User: How does a small helical protein grip a site that mixes oily, aromatic side chains with charged ones? The target is a bacterial peptidyl-prolyl cis-trans isomerase, and the binder is a 91-residue minibinder.

Target sequence: MRISSSLVLAGLLAAPFAAAQAAGPVTTASGLVYESLKDGTGESPKATDTVKVHYKGTFLDGKEFDSSYKRGEPTSFPLNRVIPCWTEGVQRMKPGGKAKLTCPPAIAYGAAGAGGVIPPNATLNFEVELISVGR

Starting binder: MSKEKLEQIEAFIKRNKEKLKYLSEEEKEAFALLVAGVDEEKLAEIERQLEEYGYLGFIIILYAEVEKKKFSEEEKKEIIKEVKKLIEKYR

Predicted structure:
Amino acid sequence: MRISSSLVLAGLLAAPFAAAQAAGPVTTASGLVYESLKDGTGESPKATDTVKVHYKGTFLDGKEFDSSYKRGEPTSFPLNRVIPCWTEGVQRMKPGGKAKLTCPPAIAYGAAGAGGVIPPNATLNFEVELISVGR
Amino acid sequence: MSKEKLEQIEAFIKRNKEKLKYLSEEEKEAFALLVAGVDEEKLAEIERQLEEYGYLGFIIILYAEVEKKKFSEEEKKEIIKEVKKLIEKYR
């Protein structure tokens, strides 16, 4: 009579498929559409942090209304003093990361718009590169 | 810049120093050109916009308005020098 050995210990079947590395955009409860373009590392900023970013803002038709890249330098913001879309969206990022934020008007500049640059009820696209977090 | 204009700009900077400290050196230069290029009524409107639109909205409007202003290179240099000195005074 032959004794079968413990072939069942081949836990290679326990290796989960890591197919989730190519995640598409997600829509959060606020209406933010968040899409990671490049993963960062380290700790995400909190709303009370200052963040240094490169960014580009476009309307839905692709027309650019602002760009820190065009100015040749990053911009720093207290993260709790920007539009709600950014306050939420940049907290999902990590230093060195890049993301696309789609900001419906309710979490951007609403029906009022902003200073004749942002029209009423505008949905805004931002590409944001998180350079650093200053606590 | 006239003495009266510099006094208006200084008062603005003193009232808003906590918000202005987030500006980079280049953003301070853009700010200098903006405030030098507007009258007192427009300067008051800019102060309201800084409060109303948050820091991202202020930067967007700042660069849009500065693109409308025409100064000679010598005027820019003098304006930037004078206003950055005032910003540093209240840092």

Reply: It has to cover nonpolar surface while accommodating the charges around it. Here the binder's fourth helix lies along the target's Phe65, Phe77, Val82 and Trp86, while its second helix sits beside the target's Glu73 and Thr75. Every structure and binding outcome here is computed, with nothing measured. Each trial is compared with the parent sequence, meaning the best design up to that point.

User: Categorise Y63D: affinity-enhancing, affinity-reducing or affinity-neutral.

Reply: Predicted to be strongly affinity-reducing. The binder's Tyr63, on helix 4, rests against the target's Arg71, whereas the aspartate variant cannot be placed reliably on the target. An acid might seem a natural partner for arginine, but a short, charged side chain probably cannot replace the ring's nonpolar contact.

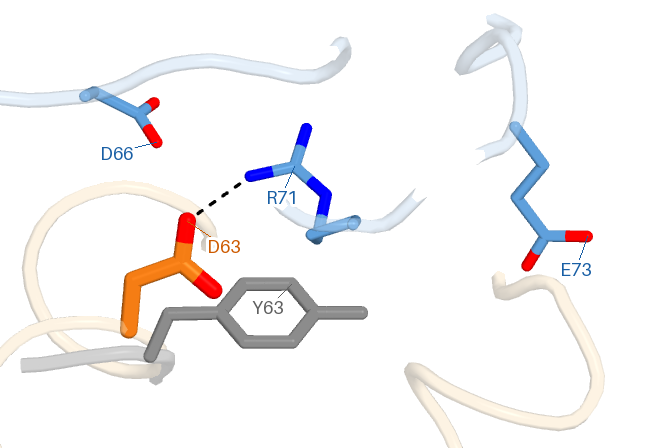
Y63D beside the target's Asp66, Arg71 and Glu73, with the old side chain gray, the new one orange and target residues blue. These views use one predicted model apiece and draw its polar contacts as dashes; only those that persist from model to model count as bonds in the text.

User: Does E67K push affinity up or down?

Reply: Up, by prediction, and it joins the parent sequence. Neither glutamate nor lysine at this helix 4 position makes a lasting contact with the target, so the contacts don't explain the gain.

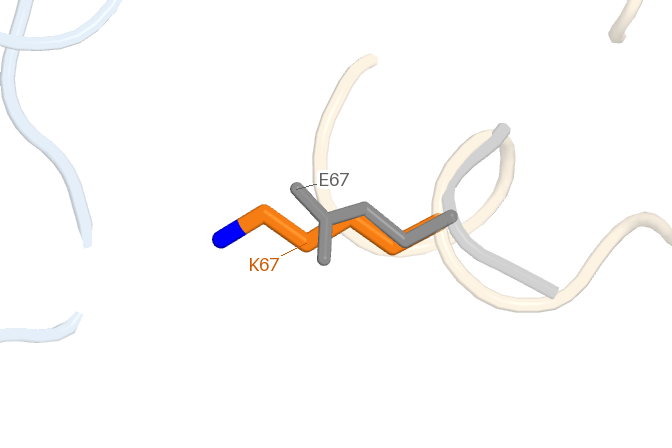
E67K, with no target residue near enough to draw.

User: Does E52R make this a weaker binder?

Reply: Not weaker, just about equivalent in the prediction, so the parent sequence keeps Glu52. That helix 3 residue has no steady partner, and arginine only grazes the target's Ala112, apparently too lightly to matter.

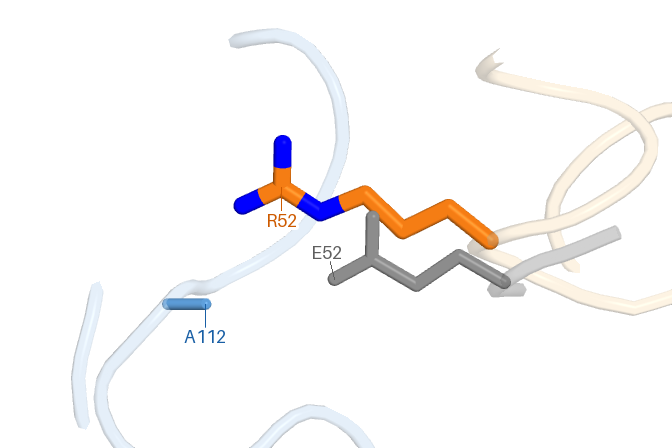
E52R near the target's Ala112.

User: So if I introduce E27Y, does binding go down?

Reply: Yes, predicted binding drops sharply, and Glu27 stays. This helix 2 glutamate hydrogen-bonds to the target's Thr75 but lies near the similarly charged Glu73. Tyrosine removes that apparent repulsion, still hydrogen-bonds to Thr75 and leans against it too. The contacts therefore leave the loss unexplained.

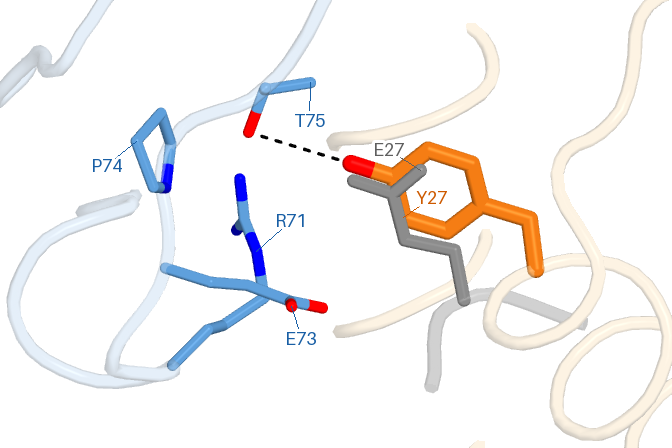
E27Y with the target's Arg71, Glu73, Pro74 and Thr75.

User: What's G54S likely to do to binding?

Reply: Likely diminish it, so it is not kept. Gly54, in the binder's loop before helix 4, just brushes the target's Arg81. Serine meets the target's Val82, but the binder's Tyr22 loses its contact with the target's Thr50. The turn may need glycine's backbone freedom to seat the binder well.

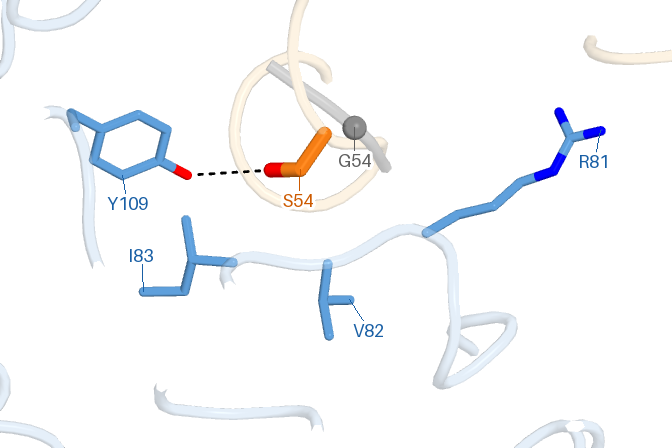
G54S with the target's Arg81, Val82, Ile83 and Tyr109.

User: Which category fits E65D: enhancing, reducing or neutral?

Reply: Affinity-reducing, as modelled, so Glu65 remains. Neither side chain has a persistent target contact. Aspartate is less favorable in helices than glutamate, so the cost may lie within the binder's helix 4.

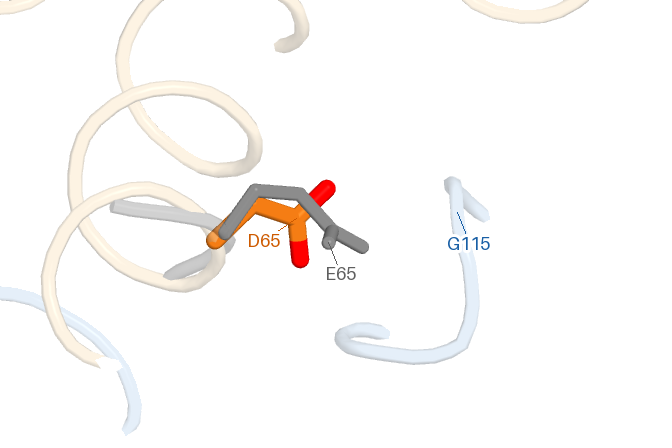
E65D near the target's Gly115.

User: Which way does Q49N move affinity?

Reply: Neither direction, the prediction suggests, and the parent sequence is unchanged. Gln49, on the binder's helix 3, skims the target's Gly115. The shorter asparagine gives up that touch, which seems to contribute little.

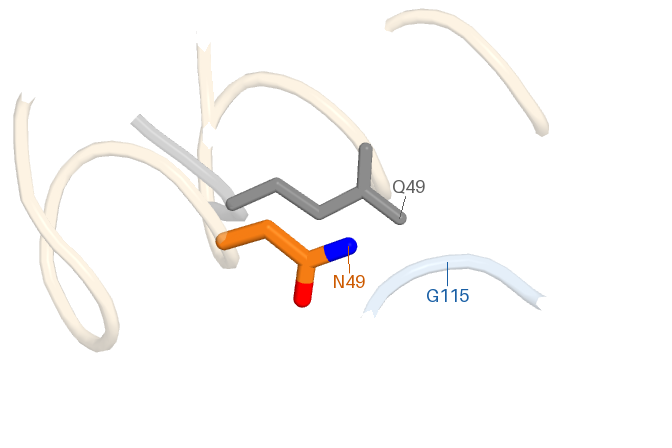
Q49N near the target's Gly115.

User: Is the binder weaker with Y22Q?

Reply: Yes, it is predicted to be weaker, and the substitution is dropped. Tyr22, on helix 1, spans the target's Thr50 and Pro78, while glutamine reaches only Pro78. A flat aromatic ring probably covers this patch better than a flexible amide does.

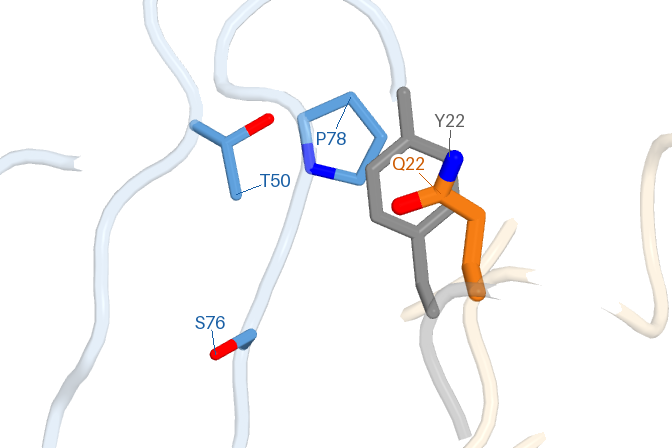
Y22Q with the target's Thr50, Ser76 and Pro78.

User: And if I introduce Y22W, does binding go down?

Reply: No, predicted binding holds about steady, and Tyr22 stays. Tryptophan preserves the contacts with both Thr50 and Pro78. Taken with the glutamine trial, this suggests that the ring matters more than tyrosine's hydroxyl, and that extra bulk adds little.

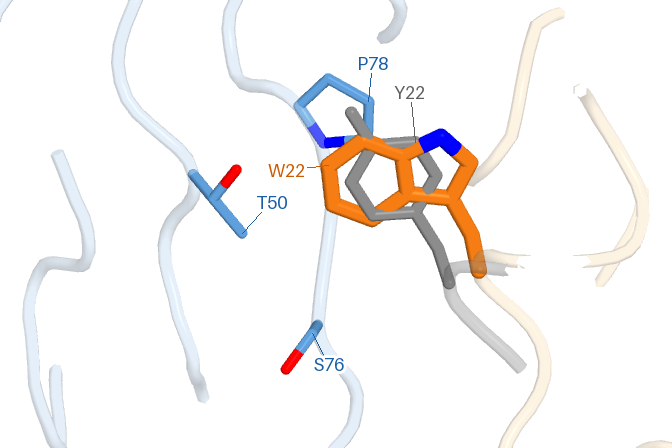
Y22W with the target's Thr50, Ser76 and Pro78.

User: What should I expect from Y55I?

Reply: Likely weaker binding, so it is not adopted. The binder's Tyr55, at the start of helix 4, lies against the target's Phe77, Pro78 and Arg81, and its backbone hydrogen-bonds to that of Arg81. Isoleucine retains only Phe77, and the binder's neighboring Leu56 loses touch with the target's Phe126. Hydrophobicity alone seems insufficient without the ring's reach and shape.

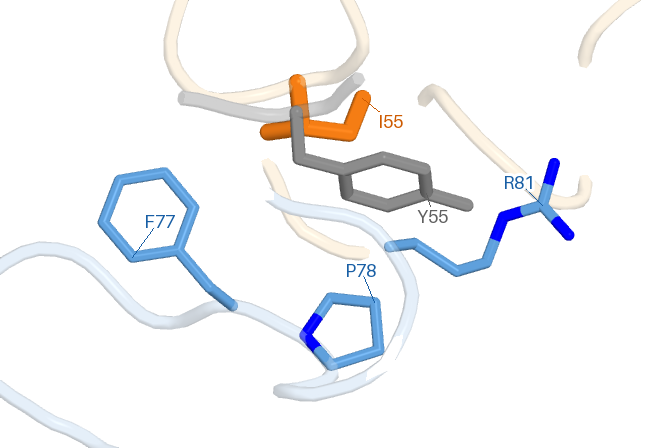
Y55I with the target's Phe77, Pro78 and Arg81.

User: Categorise E27K for its effect on affinity.

Reply: Affinity-reducing by prediction, so Glu27 is retained. Lysine touches the target's Thr75 but lacks glutamate's hydrogen bond to it. Elsewhere, the binder's Gln49 gains contact with the target's Ala114, and Tyr22 parts from Thr50. Since tyrosine keeps a hydrogen bond and fares worse still, that bond cannot be the whole story. The carboxylate itself may suit this spot.

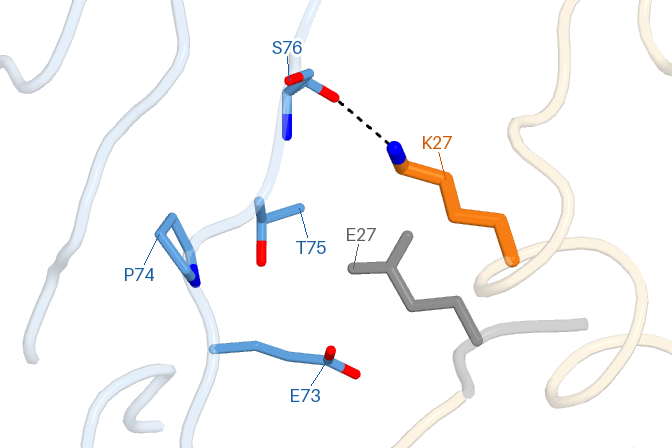
E27K with the target's Glu73, Pro74, Thr75 and Ser76.

User: Does L56K raise or lower affinity?

Reply: It lowers predicted affinity greatly and is discarded. Leu56, on the binder's helix 4, fills a pocket lined by the target's Tyr55, Phe77, Val82, Ile83, Trp86 and Phe126. With lysine, no dependable bound arrangement emerges, probably because burying a charge among those side chains is costly.

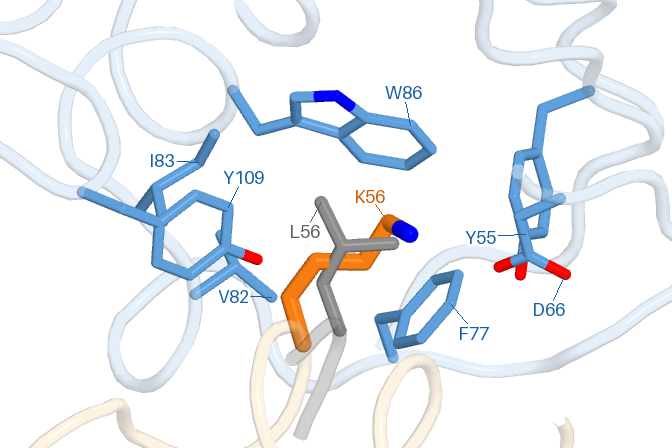
L56K among target residues including Tyr55, Phe77, Val82, Ile83 and Trp86.

User: Does L56A weaken the binder?

Reply: Yes, it is computed to be far weaker, and Leu56 stays. Again the binder's position on the target is uncertain. Alanine is nonpolar, but its methyl group presumably leaves most of the pocket empty.

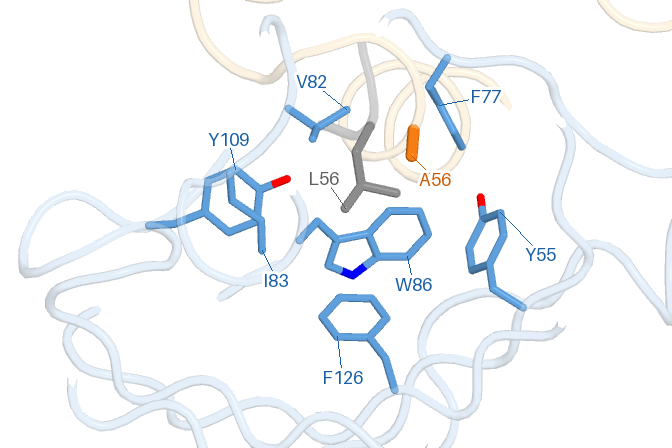
L56A laid onto the parent sequence's pose, with target residues including Phe77, Val82, Trp86 and Phe126.

User: With L56Q, does binding go down?

Reply: Yes, it falls steeply in the prediction, so leucine is kept. Glutamine touches the target's Phe77, Val82 and Trp86 and hydrogen-bonds to the Ile83 backbone, but no longer meets the target's Tyr55 or Phe126. The binder's Tyr55 also loses its contact and backbone bond with Arg81, and its Tyr53 leaves the target's Tyr109. Together, these substitutions suggest that the pocket needs both bulk and nonpolar character.

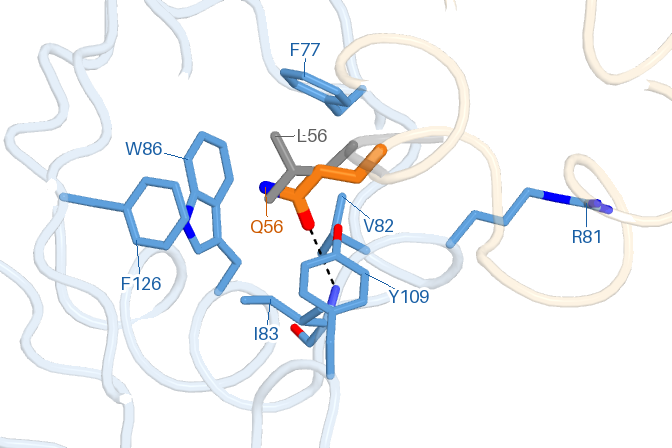
L56Q with target residues including Phe77, Val82, Ile83 and Trp86.

User: What's the likely effect of E26K?

Reply: Likely enhanced binding, and it enters the parent sequence alongside E67K. Glu26, on the binder's helix 2, presses against the target's Glu73, putting negative charges together. Lysine keeps that contact and adds a hydrogen bond to the backbone of the target's Arg71. Relief of the repulsion is a plausible reason for the gain.

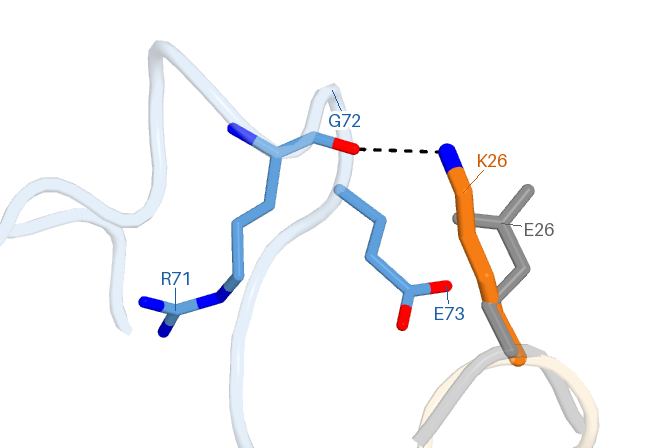
E26K with the target's Arg71, Gly72 and Glu73.

User: Is Y63M affinity-enhancing, affinity-reducing or affinity-neutral?

Reply: Affinity-enhancing in the prediction, and it is carried forward. Like tyrosine, methionine lies against the target's Arg71, so the contact changes come elsewhere. The binder's Tyr22 gains the target's Ser76, while its Ser24 touches the target's Glu73 and its Glu25 backbone hydrogen-bonds to that residue. The binder's Glu27 is no longer close to Glu73's charge, though Lys26 loses its bond to the Arg71 backbone. A slimmer, flexible nonpolar side chain may let the neighboring helices settle better.

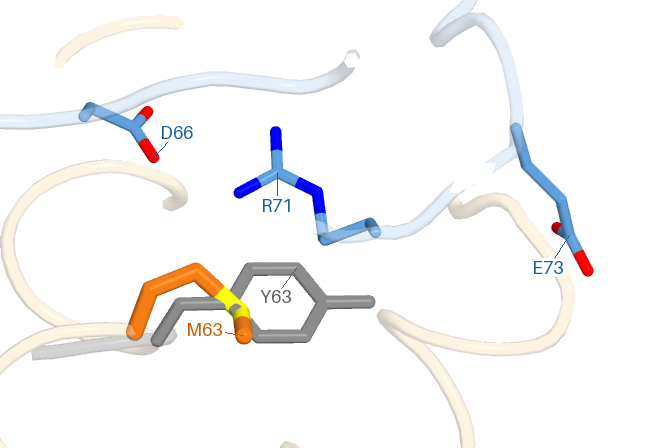
Y63M with the target's Asp66, Arg71 and Glu73.

User: Does M63E send affinity up or down?

Reply: Down, as predicted against the methionine version, so Met63 stays. Glutamate still touches the target's Arg71, but no salt bridge appears. As with aspartate, an acid seems a poor substitute for nonpolar surface here, perhaps also because the target's Asp66 is nearby.

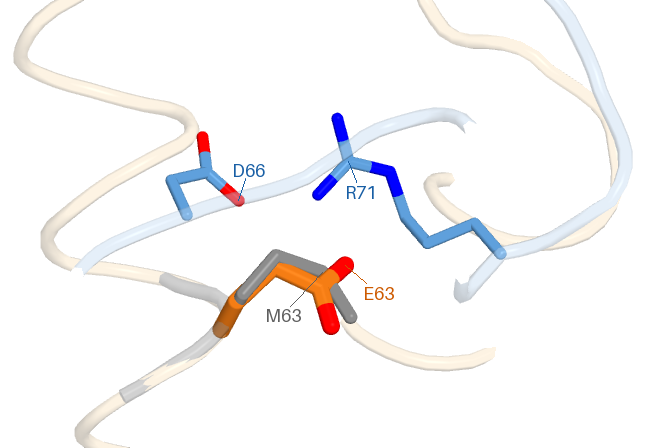
M63E with the target's Asp66 and Arg71.

User: Which design comes out best, and what does this target want from a binder?

Reply: The best carries E26K+Y63M+E67K. It is predicted to bind far better than the starting design, with a confidently modelled interface.

Final binder: MSKEKLEQIEAFIKRNKEKLKYLSEKEKEAFALLVAGVDEEKLAEIERQLEEYGYLGFIIILMAEVKKKKFSEEEKKEIIKEVKKLIEKYR

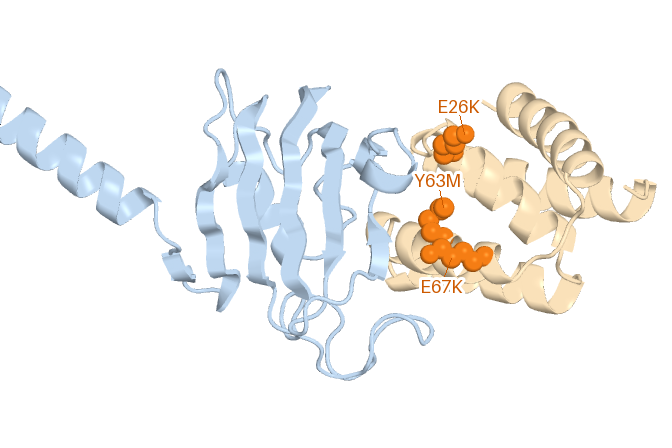
The whole final complex, with the target pale blue, the binder pale orange and side chains that differ from the start as orange spheres.

The predictions favor an interface anchored by the binder's Leu56 in the target's hydrophobic pocket, with aromatic rings at binder positions 55 and 22 covering the surface around the target's Pro78. The binder's Ile59, Ile60 and Ile61 extend the nonpolar face, and its Gly57 backbone hydrogen-bonds to the target's Tyr109, though no trial tests these positions.

At the charged edge, they favor lysine at binder position 26 beside the target's Glu73, and methionine at 63 against Arg71. Position 27 does best as glutamate, which in the final model hydrogen-bonds to Thr75 and forms a salt bridge with Arg71, a possible reason for the preference. Lysine at 67 also helps, without an evident contact, while the substitutions tried at 49 and 52 make little difference.

They disfavor small, polar or charged replacements for Leu56, loss of the rings at 22 or 55, acids at 63, serine at 54 and aspartate at 65. Charge has to be judged position by position: the same change from glutamate to lysine improves predicted binding at 26 and weakens it at 27.